Edits to a nanobody against Owenweeksia hongkongensis phosphoribosylpyrophosphate synthetase

Target phosphoribosylpyrophosphate synthetase: MDNQYGTLSEATNALQKKGYELDFTFKPEAIVCKAINKTYEPEDFHIDEFHRFEGMSNPDDMSVVYAVTTIDGNKGMLIDAYGAYSSLSQKMAQKIRMH

Starting nanobody, numbered sequentially along the chain: QVQLQESGGGLVQPGGSLRLSCTASESISSNGAMGWYRQISGKERELVARIYFVDGSTDYSDSVKGRFTITRDNTKNTVYLQMNSLKRGDTAVYYCNAKWISGTKIESIWGQGTQVTVSS

Folding the sequences together gives this model.
């Protein structure tokens, strides 16, 4: 259905209600969830949906939230609001780009 | 130790179909995934399709979406790759991979590969 979230906050709230409750952060070759002390390589997770938002004052300022499910069933959000994509390895960038 | 047995490769004309099979010698944990990768001559191995056991979700490379389908038969420890509308650019060695969590380790194994050749 509808991915008509007006803001990043609306998207993250909706994703939490869908069960994406963990917070993942980017590393160059993986994603990490500190709350469960786990690291996942590109083959160890899949992206279920994503939502992209442009900055109001500067359209080059983009934010993207990804809904992620890991190989062992952990669900969470991965947010790129600081240009983390540019620091990723080729395998990580390719994984993110496939979605 | 887990081993993967691949089958189903061969020679086919453009537009044809093939079905690859990959059977694991032991049951793979539900915290696992299996998939197909291919190596086109002169290129690096690339993902073709992958199925995650925890929820049945699948990933496909853009070059095969809509033409290839990965499925799993949980009772036989087997994944299949149905390859339809084959193109000359699909010519490659196709490798099965299985990856799963065992305790604190992530295990990964590869099959020996099976040749798929699309030629008239």
């Amino acid at each position: 259905m509808d991915n008509q979230y007006g803001t990043l906050s609306e998207a993250t709230n909706a994703l939490q209600k869908k069960g994406y409750e963990l917070d993942f952060t980017f590393k160059p070759e993986a994603i990490v969830c500190k709350a469960i002390n786990k690291t996942y390589e590109p083959e160890d997770f899949h992206i279920d949906e994503f939502h992209r938002f442009e900055g109001m004052s500067n359209p080059d300022d983009m934010s993207v939230v990804y809904a992620v499910t890991t190989i062992d069933g952990n669900k969470g959000m991965l947010i790129d609001a600081y240009g983390a994509y540019s620091s990723l390895s080729q395998k990580m960038a390719q994984k993110i780009r496939m979605h | 130790q887990v081993q993967l047995q691949e089958s189903g490769g061969g020679l086919v004309q453009p537009g044809g179909s093939l079905r690859l099979s990959c059977t694991a010698s032991e049951s793979i944990s539900s915290n696992g995934a299996m998939g197909w990768y291919r190596q086109i001559s002169g290129k690096e191995r690339e993902l073709v399709a992958r199925i995650y056991f925890v929820d049945g979700s699948t990933d496909y490379s853009d070059s095969v979406k809509g033409r290839f389908t990965i499925t799993r038969d949980n009772t036989k420890n087997t994944v299949y790759l149905q390859m339809n509308s084959l193109k000359r650019g699909d010519t490659a060695v196709y490798y099965c991979n299985a990856k799963w969590i065992s305790g604190t380790k992530i295990e990964s194994i590869w099959g020996q590969g099976t040749q798929v050749t699309v030629s008239s």

All structures and binding outcomes described here were predicted by computation, and none was measured.

1. The CDR2 edit D55N scored above the starting design and became the template for further edits. Asp55 had hydrogen-bonded to target His46, whereas Asn55 only grazed target Thr69, and the backbone of binder Thr58 gained a hydrogen bond to His46. Removing a negative charge near a largely acidic surface may have helped.

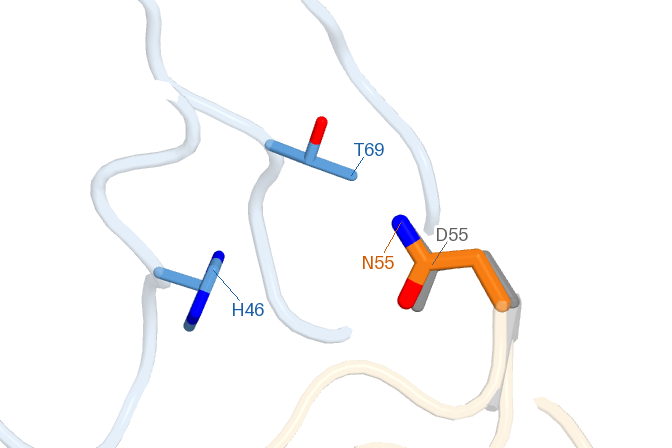
D55N with target His46 and Thr69, showing the old side chain in gray, the new in orange and target residues in blue. The close-ups each come from a single predicted structure, whose polar contacts are dashed; the text counts only contacts that most of the models share.

2. With I101V in CDR3, the modelled interface improved, and the edit was kept. Both the template's isoleucine and the smaller valine rested against target Asp72, so the contacts did not explain the gain.

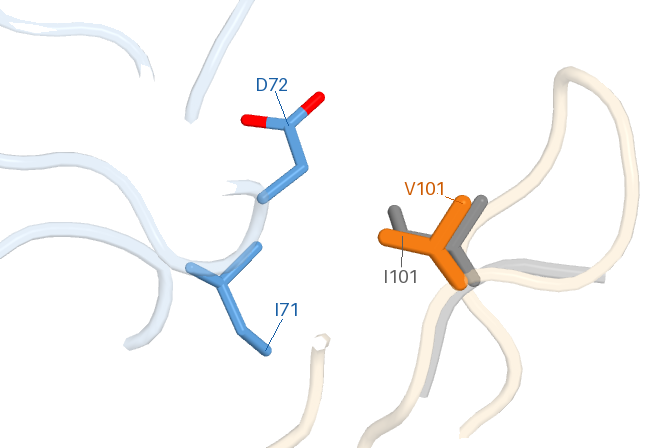
I101V with target Ile71 and Asp72.

3. Y52V in CDR2 scored far below the template. Tyr52 had hydrogen-bonded to the target backbone at Glu43 and Phe45 and to target Lys95, while lying against Phe45 and His46. The variant could not be placed reliably on the target, plausibly because valine lacks both the ring and the hydroxyl.

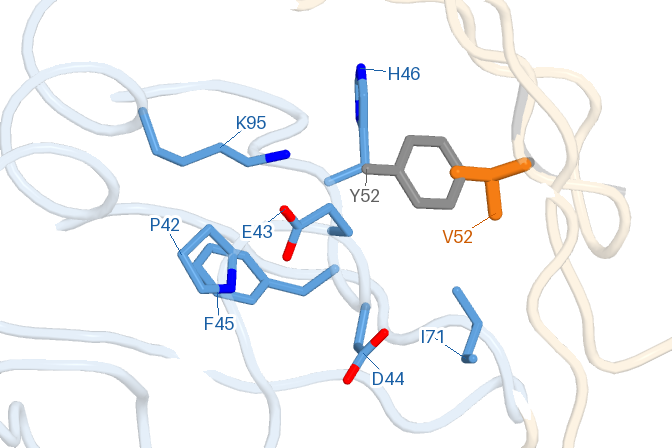
Y52V with target Glu43, Phe45, His46 and Lys95.

4. Combining Y52S and V54T in CDR2 with K99R and I106E in CDR3 was far inferior by the score. No dependable binding geometry emerged. Besides Tyr52, the step replaced Val54, which had touched target Gly73; Lys99, which had formed salt bridges with target Glu41 and Asp44; and Ile106, which had leaned on Asp44. Losing the tyrosine may have sufficed, but no edit was isolated.

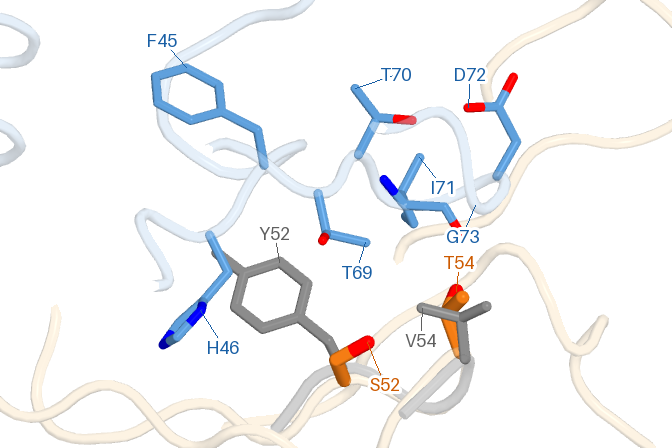
Y52S and V54T, overlaid on the template's pose, with target Phe45, His46 and Gly73.

5. The modelled interface deteriorated sharply with V54Y in CDR2. Val54 had sat against target Gly73, but the tyrosine lay on target Thr69. Binder Tyr52 lost its hydrogen bond to the target's Glu43 backbone, although binder Asp59 and Ile106 gained contacts with target His46 and Ile71, respectively. The bulky ring may have shifted the loop and disturbed Tyr52.

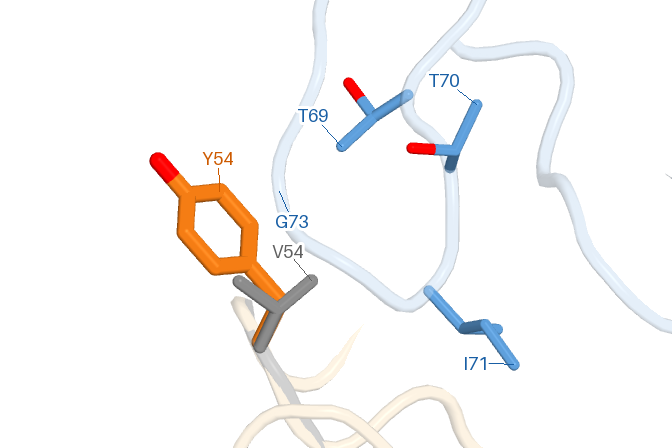
V54Y with target Thr69, Thr70, Ile71 and Gly73.

6. T58N in CDR2 scored about level with the template and was not adopted. The backbone hydrogen bond from position 58 to target His46 disappeared, while binder Asp59 gained a hydrogen bond to that histidine and packing against target Met98. These changes may have offset one another.

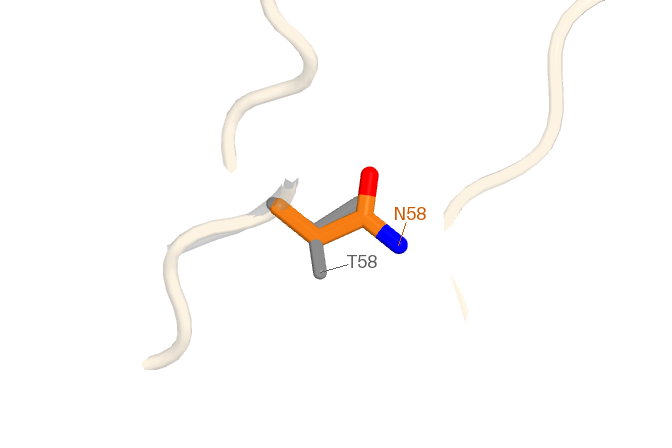
T58N, with no target residue near enough to be drawn.

7. Y52W in CDR2 was far inferior by the score. Tryptophan lay against target Asp44, Phe45, His46 and Ile71 but made none of the tyrosine's hydrogen bonds. Losses elsewhere included the contact of binder Ala33 with Ile71 and the salt bridge from binder Lys99 to target Glu41. Aromatic packing alone was apparently insufficient here.

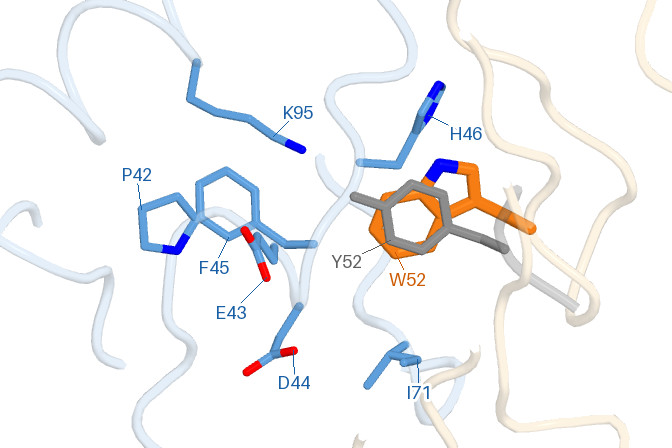
Y52W with target Asp44, Phe45, His46 and Ile71.

8. The CDR1 edit G32Y scored below the template. Both residues had only marginal contact with target Ile71, leaving the decline unexplained by contacts. The loop may have accommodated a large side chain poorly.

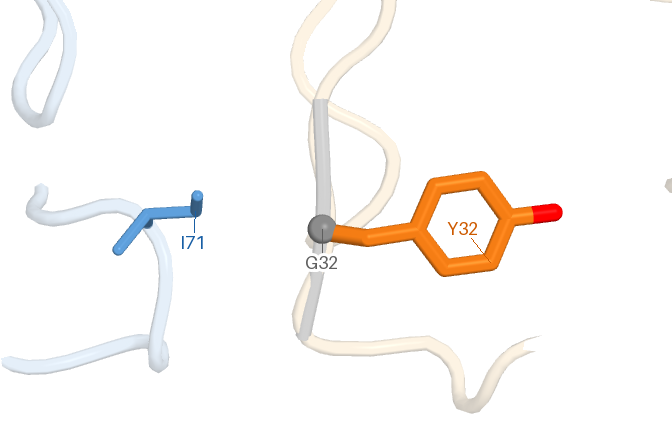
G32Y with target Ile71.

9. With S30I and A33Q in CDR1 plus S57R and T58N in CDR2, the design scored far below the template. Its placement on the target was uncertain. Ala33 had fitted against target Ile71 and Ser57 against target His46, so longer side chains may have crowded these sites. T58N alone had been neutral, but the other edits could not be separated.

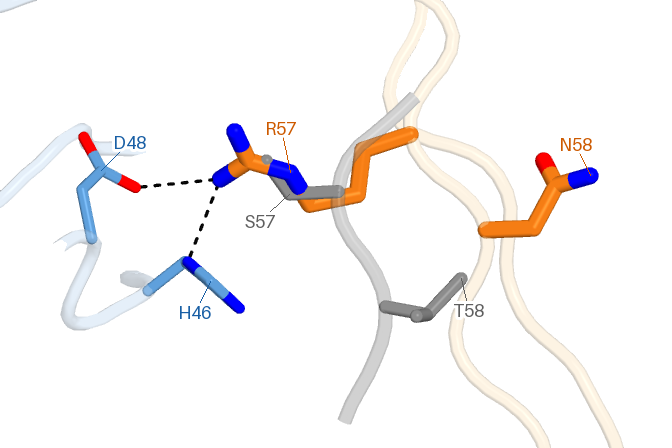
S57R and T58N with target His46 and Asp48.

10. S30T in CDR1 left the score essentially unchanged and was not kept. Either residue merely brushed target Ile71, and a new contact between binder Asp59 and target Met98 brought no evident benefit.

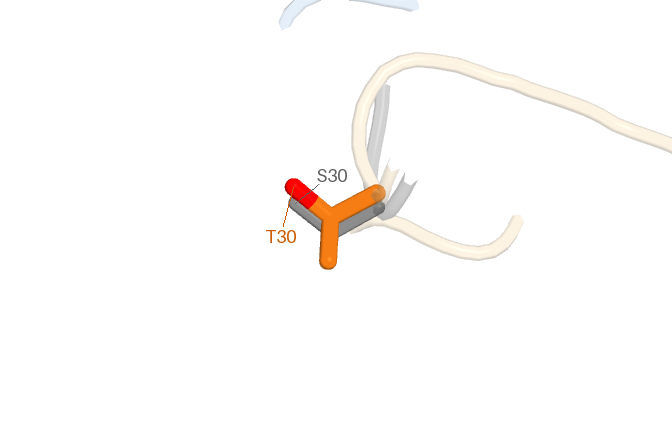
S30T, with no target residue within drawing range.

11. Y52D in CDR2 scored far below the template. The variant had no reliable placement on the target. Aspartate probably could not span the tyrosine's contacts, and its charge may have been repelled by target Glu43 and Asp44.

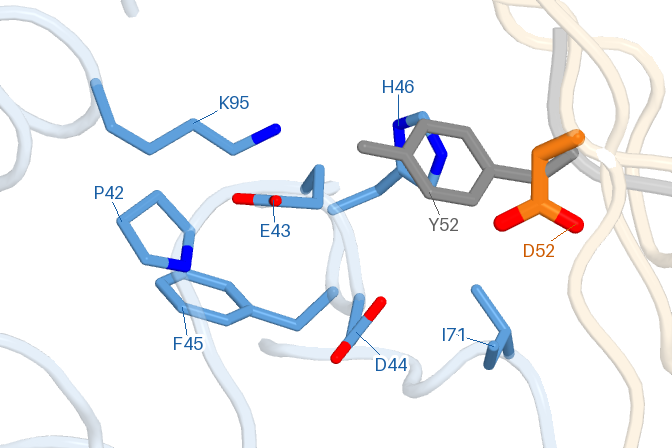
Y52D with target Glu43, Asp44, His46 and Lys95.

12. The combination of N31K and G32A in CDR1, S57G in CDR2 and S102R in CDR3 was superior by the score and became the template. Lys31 lay against target Asp72, as Asn31 had, and Ala32 stayed at the margin of target Ile71. Gly57 largely gave up the serine's contact with target His46, and Arg102 found no consistent partner. Binder Asn55 gained a hydrogen bond to target Asp48 and packing against target Thr69, while binder Ile106 reached Ile71. Added positive charge or a resettled CDR2 may have helped, but no single edit could be credited.

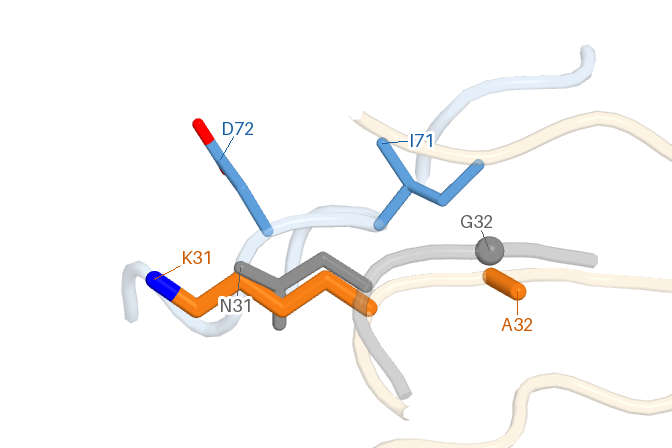
N31K and G32A with target Ile71 and Asp72.

13. Y52R in CDR2 was far inferior to the new template by the score. No trustworthy complex was predicted. Although arginine's charge complemented the acidic surface, its flexible chain presumably could not reproduce the tyrosine's packing and hydrogen-bond geometry.

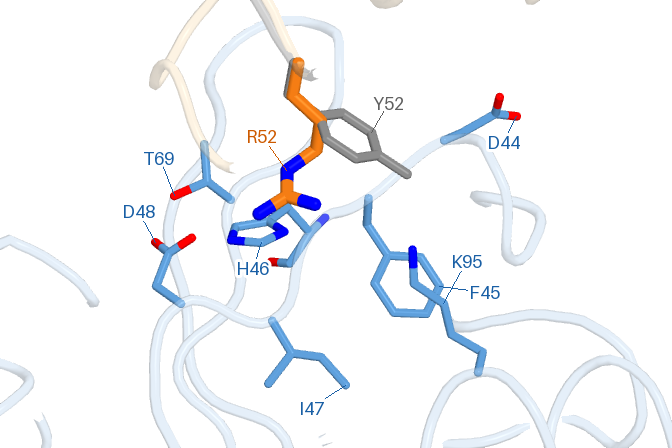
Y52R, overlaid on the template's pose, with target Phe45, His46, Asp48 and Lys95.

14. The modelled interface deteriorated with K31I in CDR1. Isoleucine did not maintain the lysine's contact with target Asp72. Among wider changes, binder Val54 moved from target Gly73 to Thr69, binder Tyr37 gained a hydrogen bond to target Glu43, and binder Lys99 lost its salt bridge to target Glu41. A long, positive side chain probably suited Asp72 better than a branched hydrocarbon.

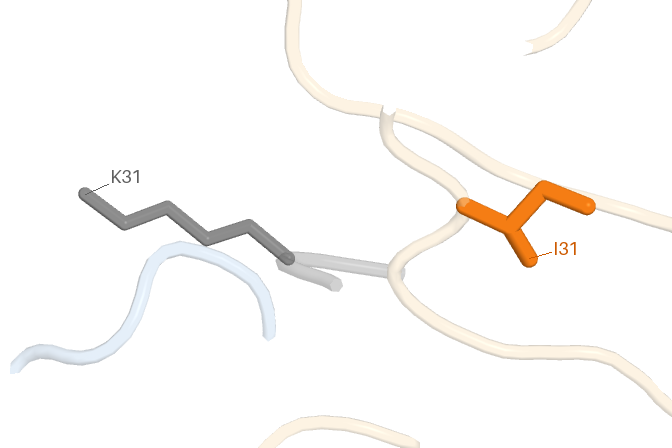
K31I, with the template overlaid on the new pose and no target residue close enough to draw.

15. V101W in CDR3 scored below the template. Tryptophan kept the contact with target Asp72 and added target Ile71, and binder Tyr37 and Lys99 gained polar contacts with target Glu43. However, binder Arg50 no longer packed against Glu43, nor binder Ile106 against target Asp44. Together with step 2, this suggested a preference for a compact residue at position 101.

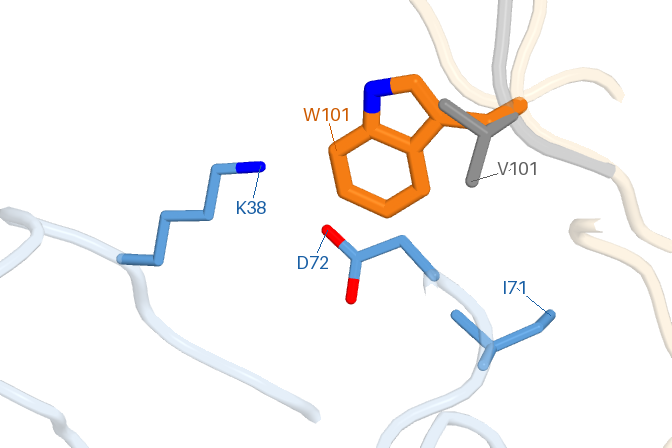
V101W with target Lys38, Ile71 and Asp72.

16. When K31V in CDR1, R50K and D59Y in CDR2, and W100F in CDR3 were combined, the modelled interface deteriorated greatly. Val31 lost hold of target Asp72, and Lys50 lacked the arginine's hydrogen bond to the target's Glu43 backbone. Tyr59 lay against target Lys95 and Met98 but forfeited the aspartate's salt bridge to Lys95 and hydrogen bond to target His99. Position 100 had little contact either way. Binder Lys99 also lost its bridge to target Glu41. The polar losses were a plausible cause, though their individual costs were unresolved.

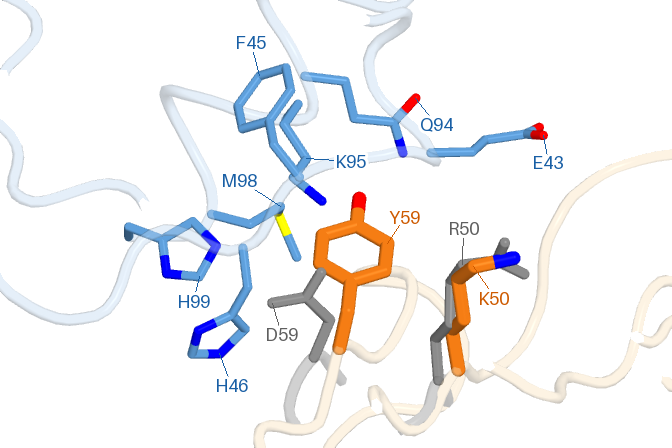
D59Y and R50K with target Glu43, Lys95, Met98 and His99.

17. K31R in CDR1 scored on a par with the template, which kept its lysine. Arginine likewise rested on target Asp72, consistent with either long, basic side chain suiting this acidic neighbor.

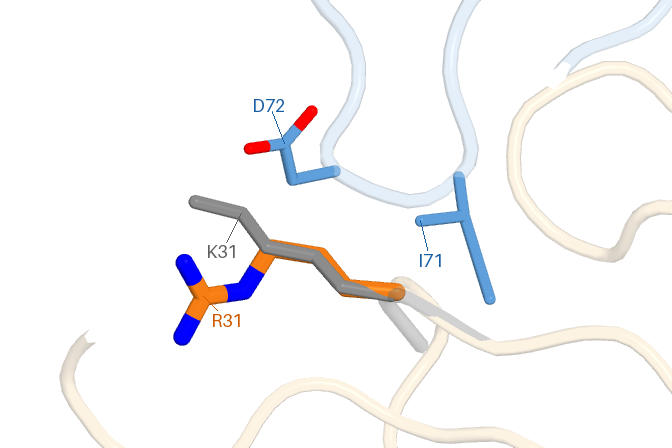
K31R with target Ile71 and Asp72.

18. The CDR3 edit I106V made little difference to the score and was not carried forward. Ile106 had packed against target Asp44 and Ile71, whereas valine only skimmed Asp44, suggesting that this packing contributed little.

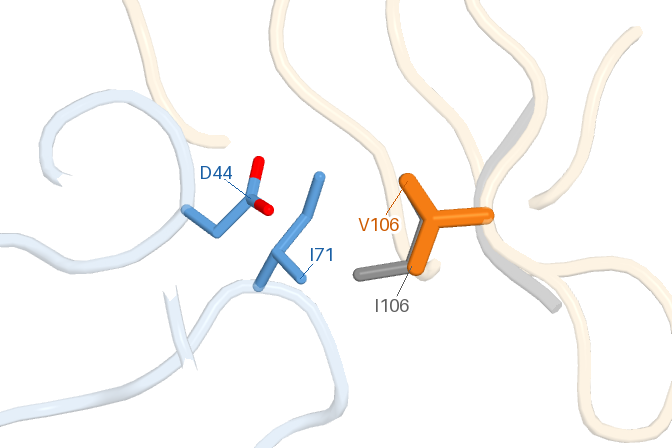
I106V with target Asp44 and Ile71.

The best design was the template from step 12, carrying N31K, G32A, D55N, S57G, I101V and S102R. It scored far above the starting nanobody, and its interface was predicted with confidence.

Final sequence: QVQLQESGGGLVQPGGSLRLSCTASESISSKAAMGWYRQISGKERELVARIYFVNGGTDYSDSVKGRFTITRDNTKNTVYLQMNSLKRGDTAVYYCNAKWVRGTKIESIWGQGTQVTVSS

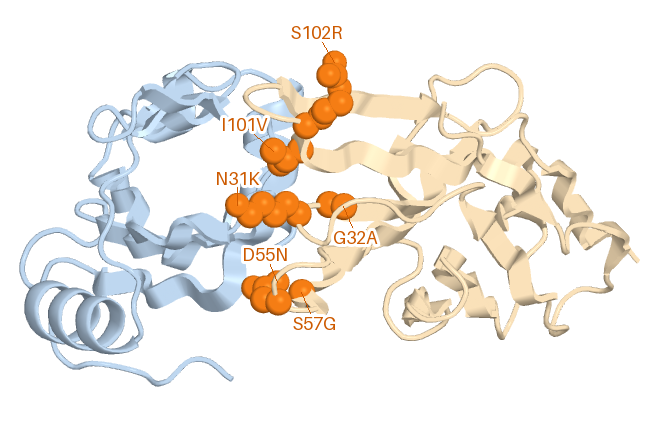
The final complex, with the target in pale blue, the binder in pale orange and side chains that differ from the start as orange spheres.

Against this target, the predictions most clearly favored tyrosine at binder position 52, where it combined packing on target Phe45 and His46 with hydrogen bonds to the target backbone and Lys95. Around it they favored complementary polar groups: binder Lys99 against target Glu41 and Asp44, binder Asp59 against target Lys95, and binder Arg50 at the target's Glu43 backbone, although none of these was edited alone. Lysine or arginine suited binder position 31 beside target Asp72, neutral asparagine was preferred to aspartate at 55, and compact valines suited 54 and 101, facing target Gly73 and Asp72. Conservative edits at binder positions 30, 58 and 106 mattered little. The predictions argued against replacing Tyr52, making position 31 hydrophobic, or placing large aromatics at 32, 54 or 101, even where these added contacts.